Biochemist: The target is the small subunit of bacterial exodeoxyribonuclease VII, and the site is a largely helical surface of hydrophobic side chains bordered by acidic ones.

Target: MSAKKNTEPGYREATEEIDAILNRIEDSREIDVDALADDVERAAELLQICGDRLKKAELRVQEVAERLVSEDEANDPDAESENP

Starting minibinder: SLQDKMLRIFKIALNKVKDDPKALLKIAEGFAEFMQEMAKPEHPDNYLYVNVEYDEDEGKFYLEYEVKLSNMSKDTRKFIKEQLELLPEYLLN

The two are predicted to dock like this:
Amino acid sequence: MSAKKNTEPGYREATEEIDAILNRIEDSREIDVDALADDVERAAELLQICGDRLKKAELRVQEVAERLVSEDEANDPDAESENP
Amino acid sequence: SLQDKMLRIFKIALNKVKDDPKALLKIAEGFAEFMQEMAKPEHPDNYLYVNVEYDEDEGKFYLEYEVKLSNMSKDTRKFIKEQLELLPEYLLN
């Protein structure tokens, strides 16, 4: 089920959970404010987890000074990049 | 992108609670806290402070912020600016 939510999810799992949150709040007509606030907070946490993993990969590239930045392009290094 | 999804989540949440000032304040405060946390990892000298207040007498929100993002990546700066512009759309409408 969603047993992975209470631990550190990988990048793909975090993006899937963000998608699930988005779909849930889009489909709901009435929503509990406390639950909505929790969902927003969770999505923010998941985004930070994804950002940390992307930044770690970017730092490796920058350290070798071989590459500009593909970090933060916001251009979809994509959900499948699970490998740290 | 993940940032686009997060923006959409915030927009939907703000829209769902726009008629309830206490709920809107709660969501906007979480949004402000998130943006402040995003600014921190880029550089210790970067600074983003966001505060949302509700004036019950006028039924209006006030958005205060202080921004020093000169050492932040351009993509993160753009994202934060777009988020800061989002709040007035919902707080003032």

How do they meet?

Structural biologist: Every structure and outcome here is computed, not measured. Binder helix 1 lies against target residues including L22, I25, V40 and L47, while helix 2 covers the target's V33, L36, A37 and A44. Each candidate is compared with its parent, the best design so far.

Biochemist: Rate I12Y/E42W as a modification to the binder.

Structural biologist: Harmful, the prediction says. In the parent, I12 rests on target I25 and E26, and E42 forms a salt bridge with target K55. With both aromatics, the binder cannot be placed reliably, and neither can be blamed alone.

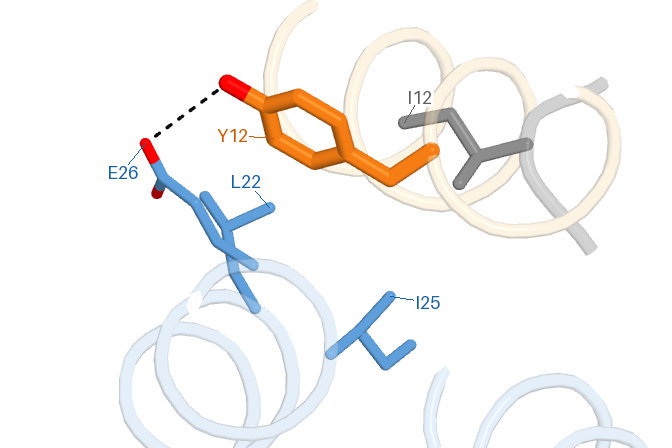
I12Y near target L22, I25 and E26, with the old side chain gray, the new one orange and target residues blue. Throughout, dashed lines are the polar contacts of just the one model drawn; only those that persist from model to model count as bonds in the text.

Biochemist: Consider I12A/I27L. Does it raise, lower or preserve binding?

Structural biologist: It preserves predicted binding, and the parent stays. The short A12 only grazes target L22, I25 and E26, while L27 keeps isoleucine's contacts with target L36 and A37. Binder I9 trades target I25 for I21, and binder K26 stops packing against target A37.

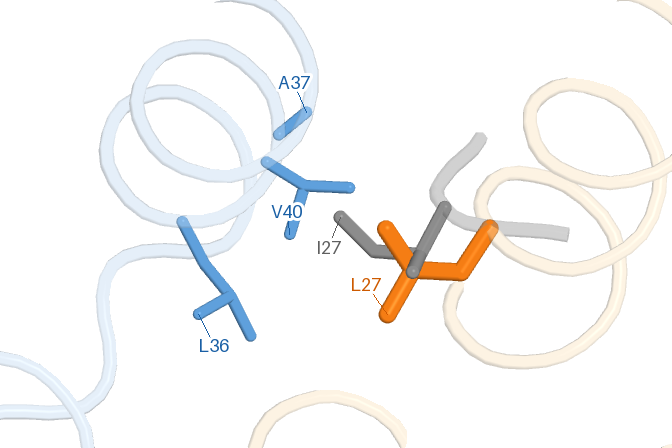
I27L beside target L36, A37 and V40.

Biochemist: Is the F31I/V67G candidate a stronger binder?

Structural biologist: Yes, it is predicted to be much stronger, and becomes the parent. Neither original residue has a steady target contact. Afterward I31 brushes target V40, while G67, in strand 2, still has none. Smaller side chains might let the binder's own fold settle differently, but the contacts don't explain so large a gain.

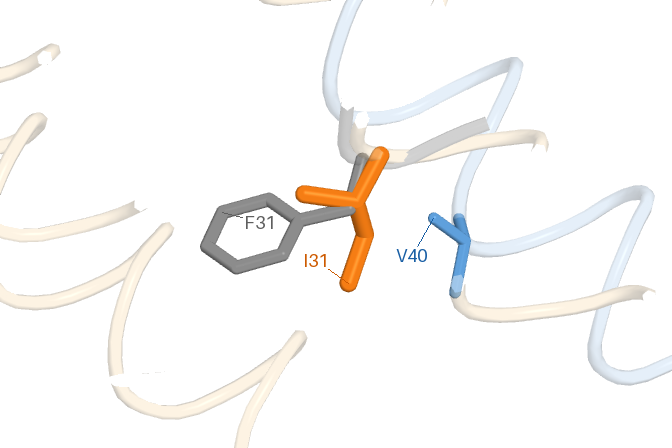
F31I beside target V40.

Biochemist: For I27L on this parent, which way does binding move?

Structural biologist: Downward: modelled binding deteriorates. I27 sits against target L36 and A37, whereas L27 keeps only A37, and the pose shifts. Leucine branches farther from the backbone, which may fit this parent less well. It is tolerated alongside I12A in the starting design, so context seems to matter.

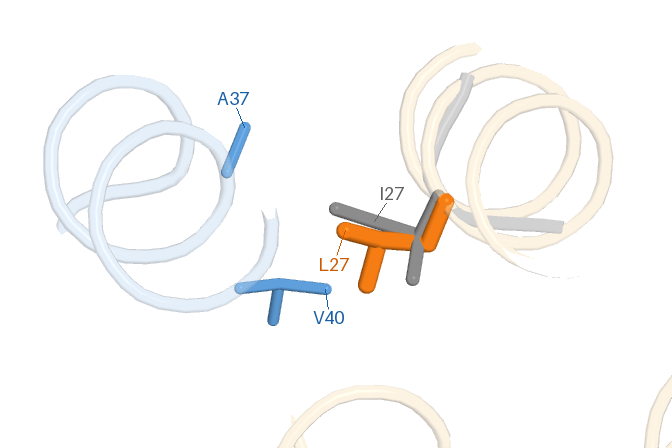
I27L near target A37 and V40, with the parent overlaid on the new pose.

Biochemist: Quick check on I12K: gain, loss or wash?

Structural biologist: A large predicted loss. K12 still touches target E26 but gives up target I25. Binder I9 also loses I25, and binder K16 loses target L36. Lysine might seem a good neighbor for glutamate, yet no salt bridge appears, and it probably covers the hydrophobic patch poorly.

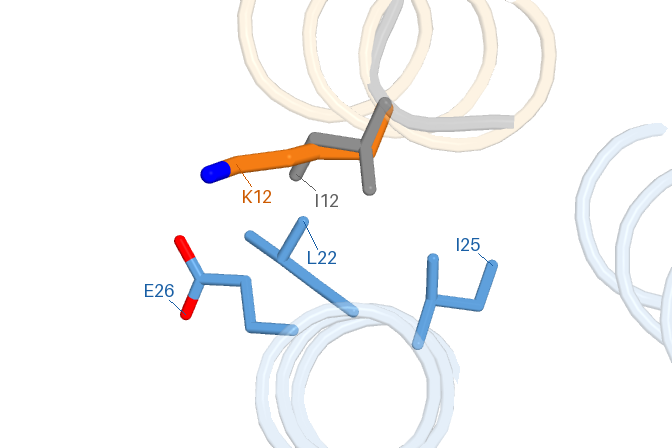
I12K near target L22, I25 and E26, with the parent overlaid on the new pose.

Biochemist: How would you rate I12R/K26Y?

Structural biologist: Very harmful, by prediction. A long, charged side chain replaces the isoleucine on target I25, and tyrosine cannot reproduce binder K26's salt bridge to target D34. Either could matter, but no dependable arrangement emerges to inspect.

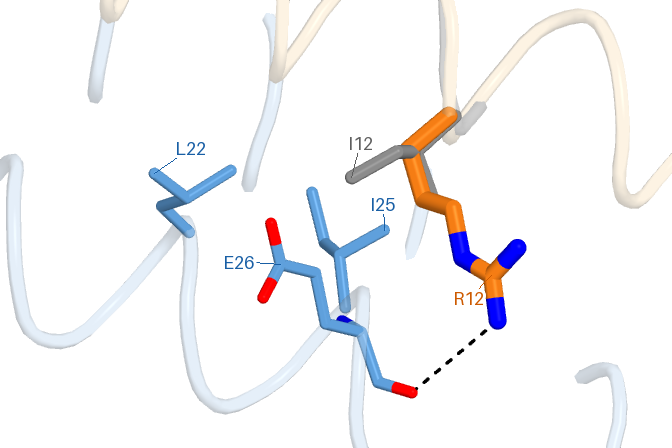
I12R with target L22, I25 and E26.

Biochemist: Take P41K. Does it raise, lower or preserve binding?

Structural biologist: It raises predicted binding, and is carried forward. P41, in binder helix 2, has no lasting target contact, while K41 forms a salt bridge with target D52. That pairing plausibly explains the gain, though removing a proline may also steady the helix.

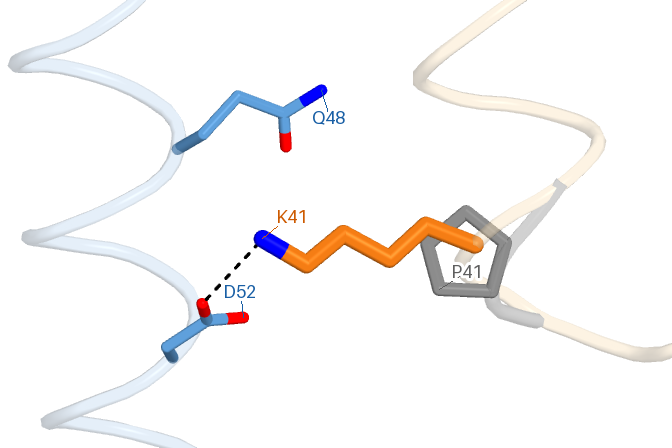
P41K with target Q48 and D52.

Biochemist: Does E37L/F79Y make a stronger binder?

Structural biologist: No, it is expected to be much weaker. Binder position 37 skims target Q48 either way, and Y79 lies against target L47 as F79 does. A hydroxyl may be unwelcome in that nonpolar setting, but the contacts show no clear cause.

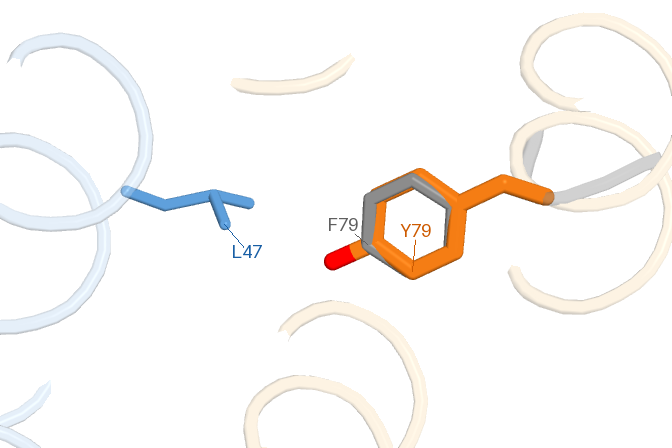
F79Y beside target L47, with the parent overlaid on the new pose.

Biochemist: For F10L/I12D, what is the direction of any change?

Structural biologist: Downward, as computed. L10 scarcely reaches target V40, which the larger F10 covers. D12 gives up isoleucine's packing and puts a negative charge near target E26. Binder I9 picks up target A43, while binder K5 loses target L22. Thinner packing and repulsion could both contribute.

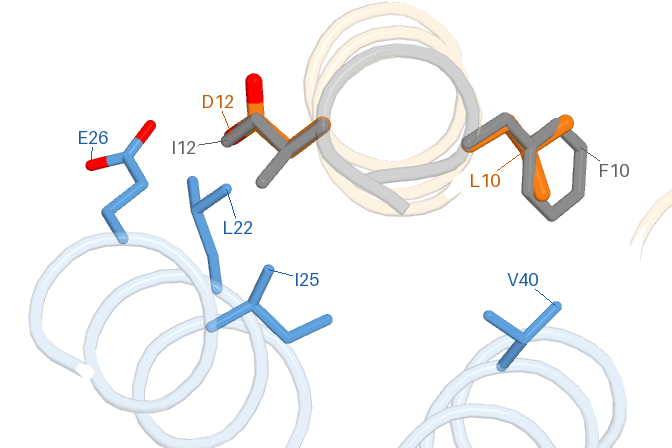
F10L/I12D with target L22, I25, E26 and V40.

Biochemist: And K68D/T76N: gain, loss or wash?

Structural biologist: A predicted gain, so this becomes the parent. Binder positions 68, in strand 2, and 76, in helix 3, make no consistent target contact before or after. The contacts leave the gain unexplained, and the credit belongs to the pair.

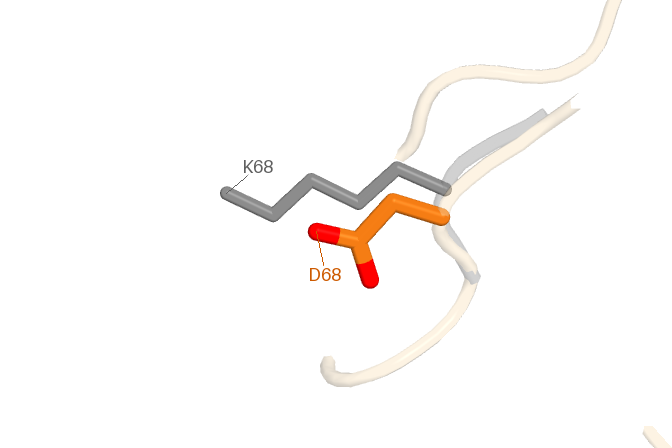
K68D, with no target residue close enough to draw.

Biochemist: Rate A13I/D20S for its effect on binding.

Structural biologist: Very harmful, in the model. A13 nestles against target L36, and the bulkier I13 reaches target I25 and V40 too. S20 loses the light touch that binder D20 has on target V33. More contact need not mean a better fit: isoleucine may crowd the helices, although its effect isn't isolated.

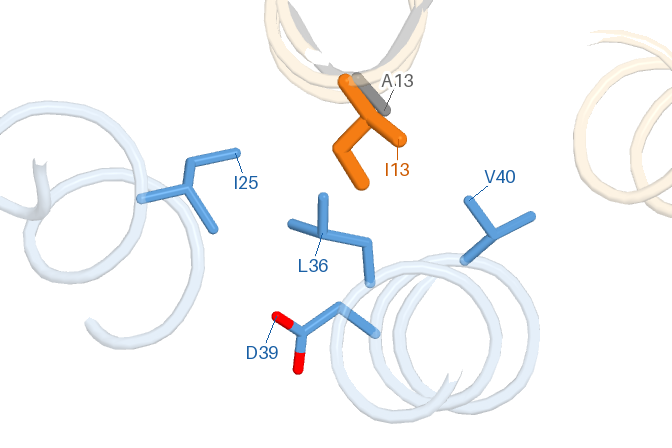
A13I among target I25, L36, D39 and V40, with the parent overlaid on the new pose.

Biochemist: Consider I12W/M38Q. Is binding raised, lowered or preserved?

Structural biologist: Predicted binding is sharply lowered. W12 keeps contact with target I25 and E26 and even adds a hydrogen bond to E26, while Q38 loses methionine's faint contact with target Q48. That hardly explains the drop, though the large ring may be awkward to accommodate.

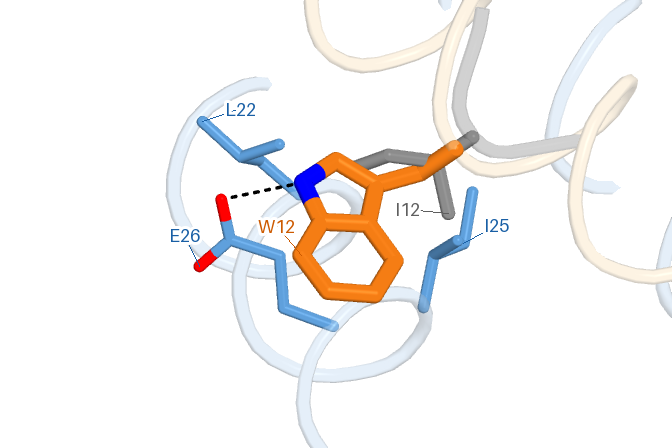
I12W with target L22, I25 and E26.

Biochemist: Is I9W/V17M a stronger binder?

Structural biologist: No, it is predicted to be far weaker. The parent's I9 leans on target L22, and its V17 lightly meets target I31, V33 and L36. The candidate has no trustworthy placement, perhaps because the added bulk keeps helix 1 from seating.

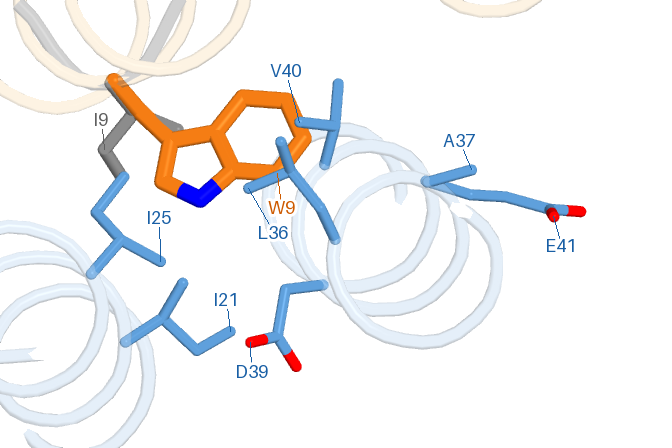
I9W overlaid on the parent's pose, among target I21, I25, L36, A37, D39, V40 and E41.

Biochemist: For D19N/K60R, which way does binding go?

Structural biologist: Neither way, as modelled, so the parent stays. Binder position 19 is in a loop and 60 is in strand 2, and neither engages the target steadily in either form.

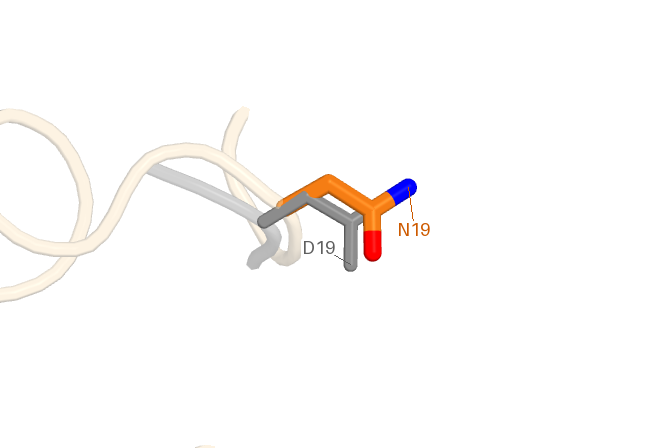
D19N on the binder, with no target residue close enough to draw.

Biochemist: Quick check on K26R: gain, loss or wash?

Structural biologist: A predicted wash. Arginine keeps both the salt bridge to target D34 and the packing against target A37, suggesting that either long, positive side chain serves. The parent keeps its lysine.

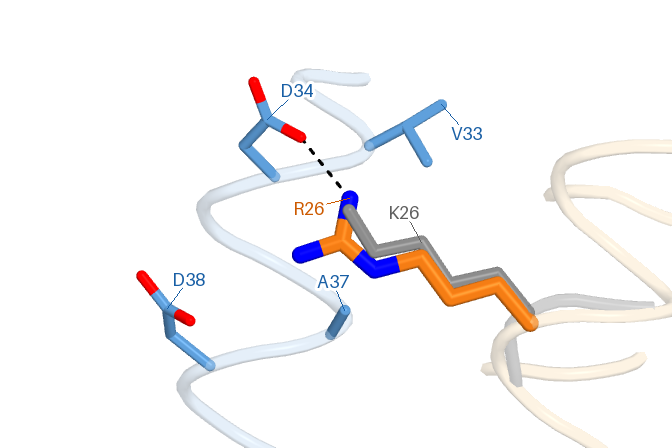
K26R with target V33, D34, A37 and D38.

Biochemist: How does M6F/K16L rate?

Structural biologist: The prediction is strongly unfavorable. F6 meets target A43, A44 and L47 as methionine does, but binder L2 loses L47. K16 hydrogen-bonds to the target backbone at I25 and S28, whereas L16 offers only nonpolar contact with target I31 and L36. Either the rigid ring or the missing bonds could be responsible.

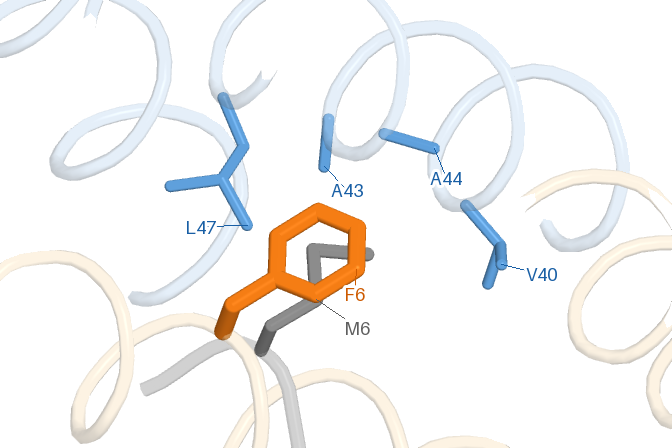
M6F with target V40, A43, A44 and L47.

Biochemist: Does M6L/I9N raise, lower or preserve binding?

Structural biologist: It greatly lowers expected binding, and the binder's position becomes uncertain. Branched leucine replaces the flexible methionine lying across target A43, A44 and L47, and asparagine replaces the isoleucine on target L22. A polar amide probably suits that oily surface poorly, but the two replacements can't be separated.

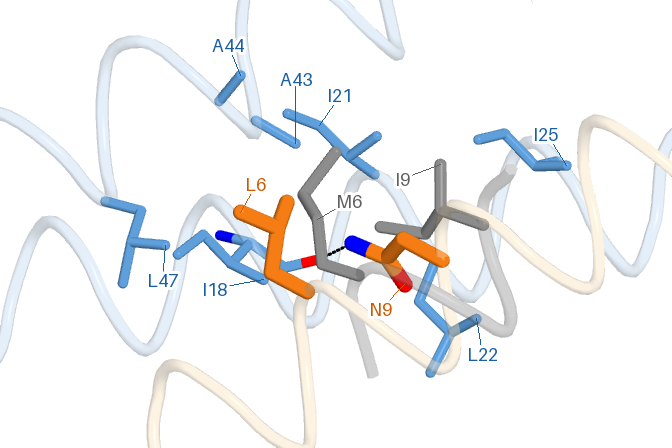
M6L/I9N with target I18, I21, L22, I25, A43, A44 and L47.

Biochemist: Is the I12V candidate stronger?

Structural biologist: No, it is predicted to bind about as well, and I12 stays. Valine is one carbon smaller but still nonpolar and beta-branched, which seems enough to keep the packing against target I25 and E26.

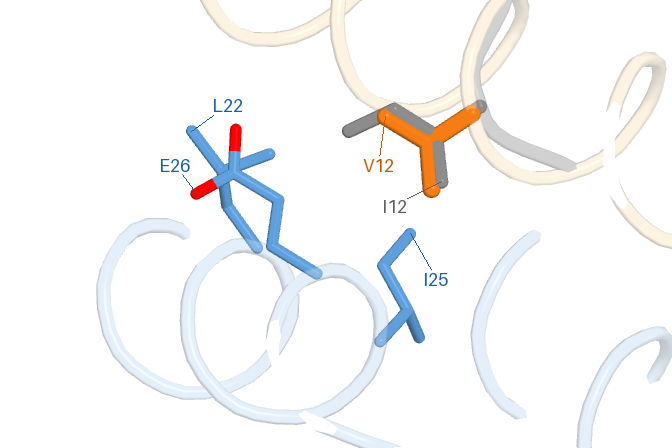
I12V with target L22, I25 and E26.

Biochemist: Which design ranks highest overall?

Structural biologist: The one carrying F31I/P41K/V67G/K68D/T76N. It is predicted to bind far better than the start, with a confidently modelled interface.

Its sequence: SLQDKMLRIFKIALNKVKDDPKALLKIAEGIAEFMQEMAKKEHPDNYLYVNVEYDEDEGKFYLEYEGDLSNMSKDNRKFIKEQLELLPEYLLN

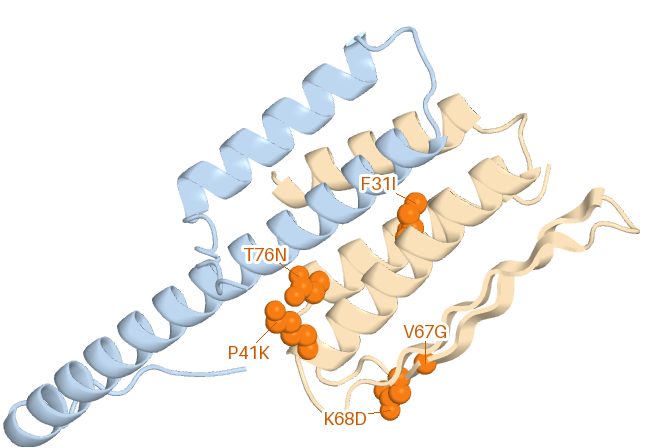
The final complex, with the target pale blue, the binder pale orange and side chains that differ from the start as orange spheres.

Biochemist: So what does this target want from a binder?

Structural biologist: The predictions favor a closely fitted hydrophobic face. Binder L2, M6, F34 and F79 gather around target L47. Binder I9 covers target L22, F10 covers V40, and binder A13 and I27 meet target L36. At binder position 12, isoleucine or valine suits target I25, and alanine is tolerated in one pairing.

Around that face, they favor positive side chains: binder K5, R8, K26 and K41 pair with target D19, E26, D34 and D52 respectively, with arginine also serving at 26, while binder K16 reaches the target backbone. They also favor F31I/V67G and K68D/T76N, each as a pair, despite little direct contact.

They argue against lysine at binder position 12 and, once F31I/V67G is present, leucine at 27. Less certainly, since the evidence comes from paired replacements, they discourage other charged or aromatic residues at 12, extra bulk at 9 or 13, a polar residue at 9 and loss of the lysine at 16.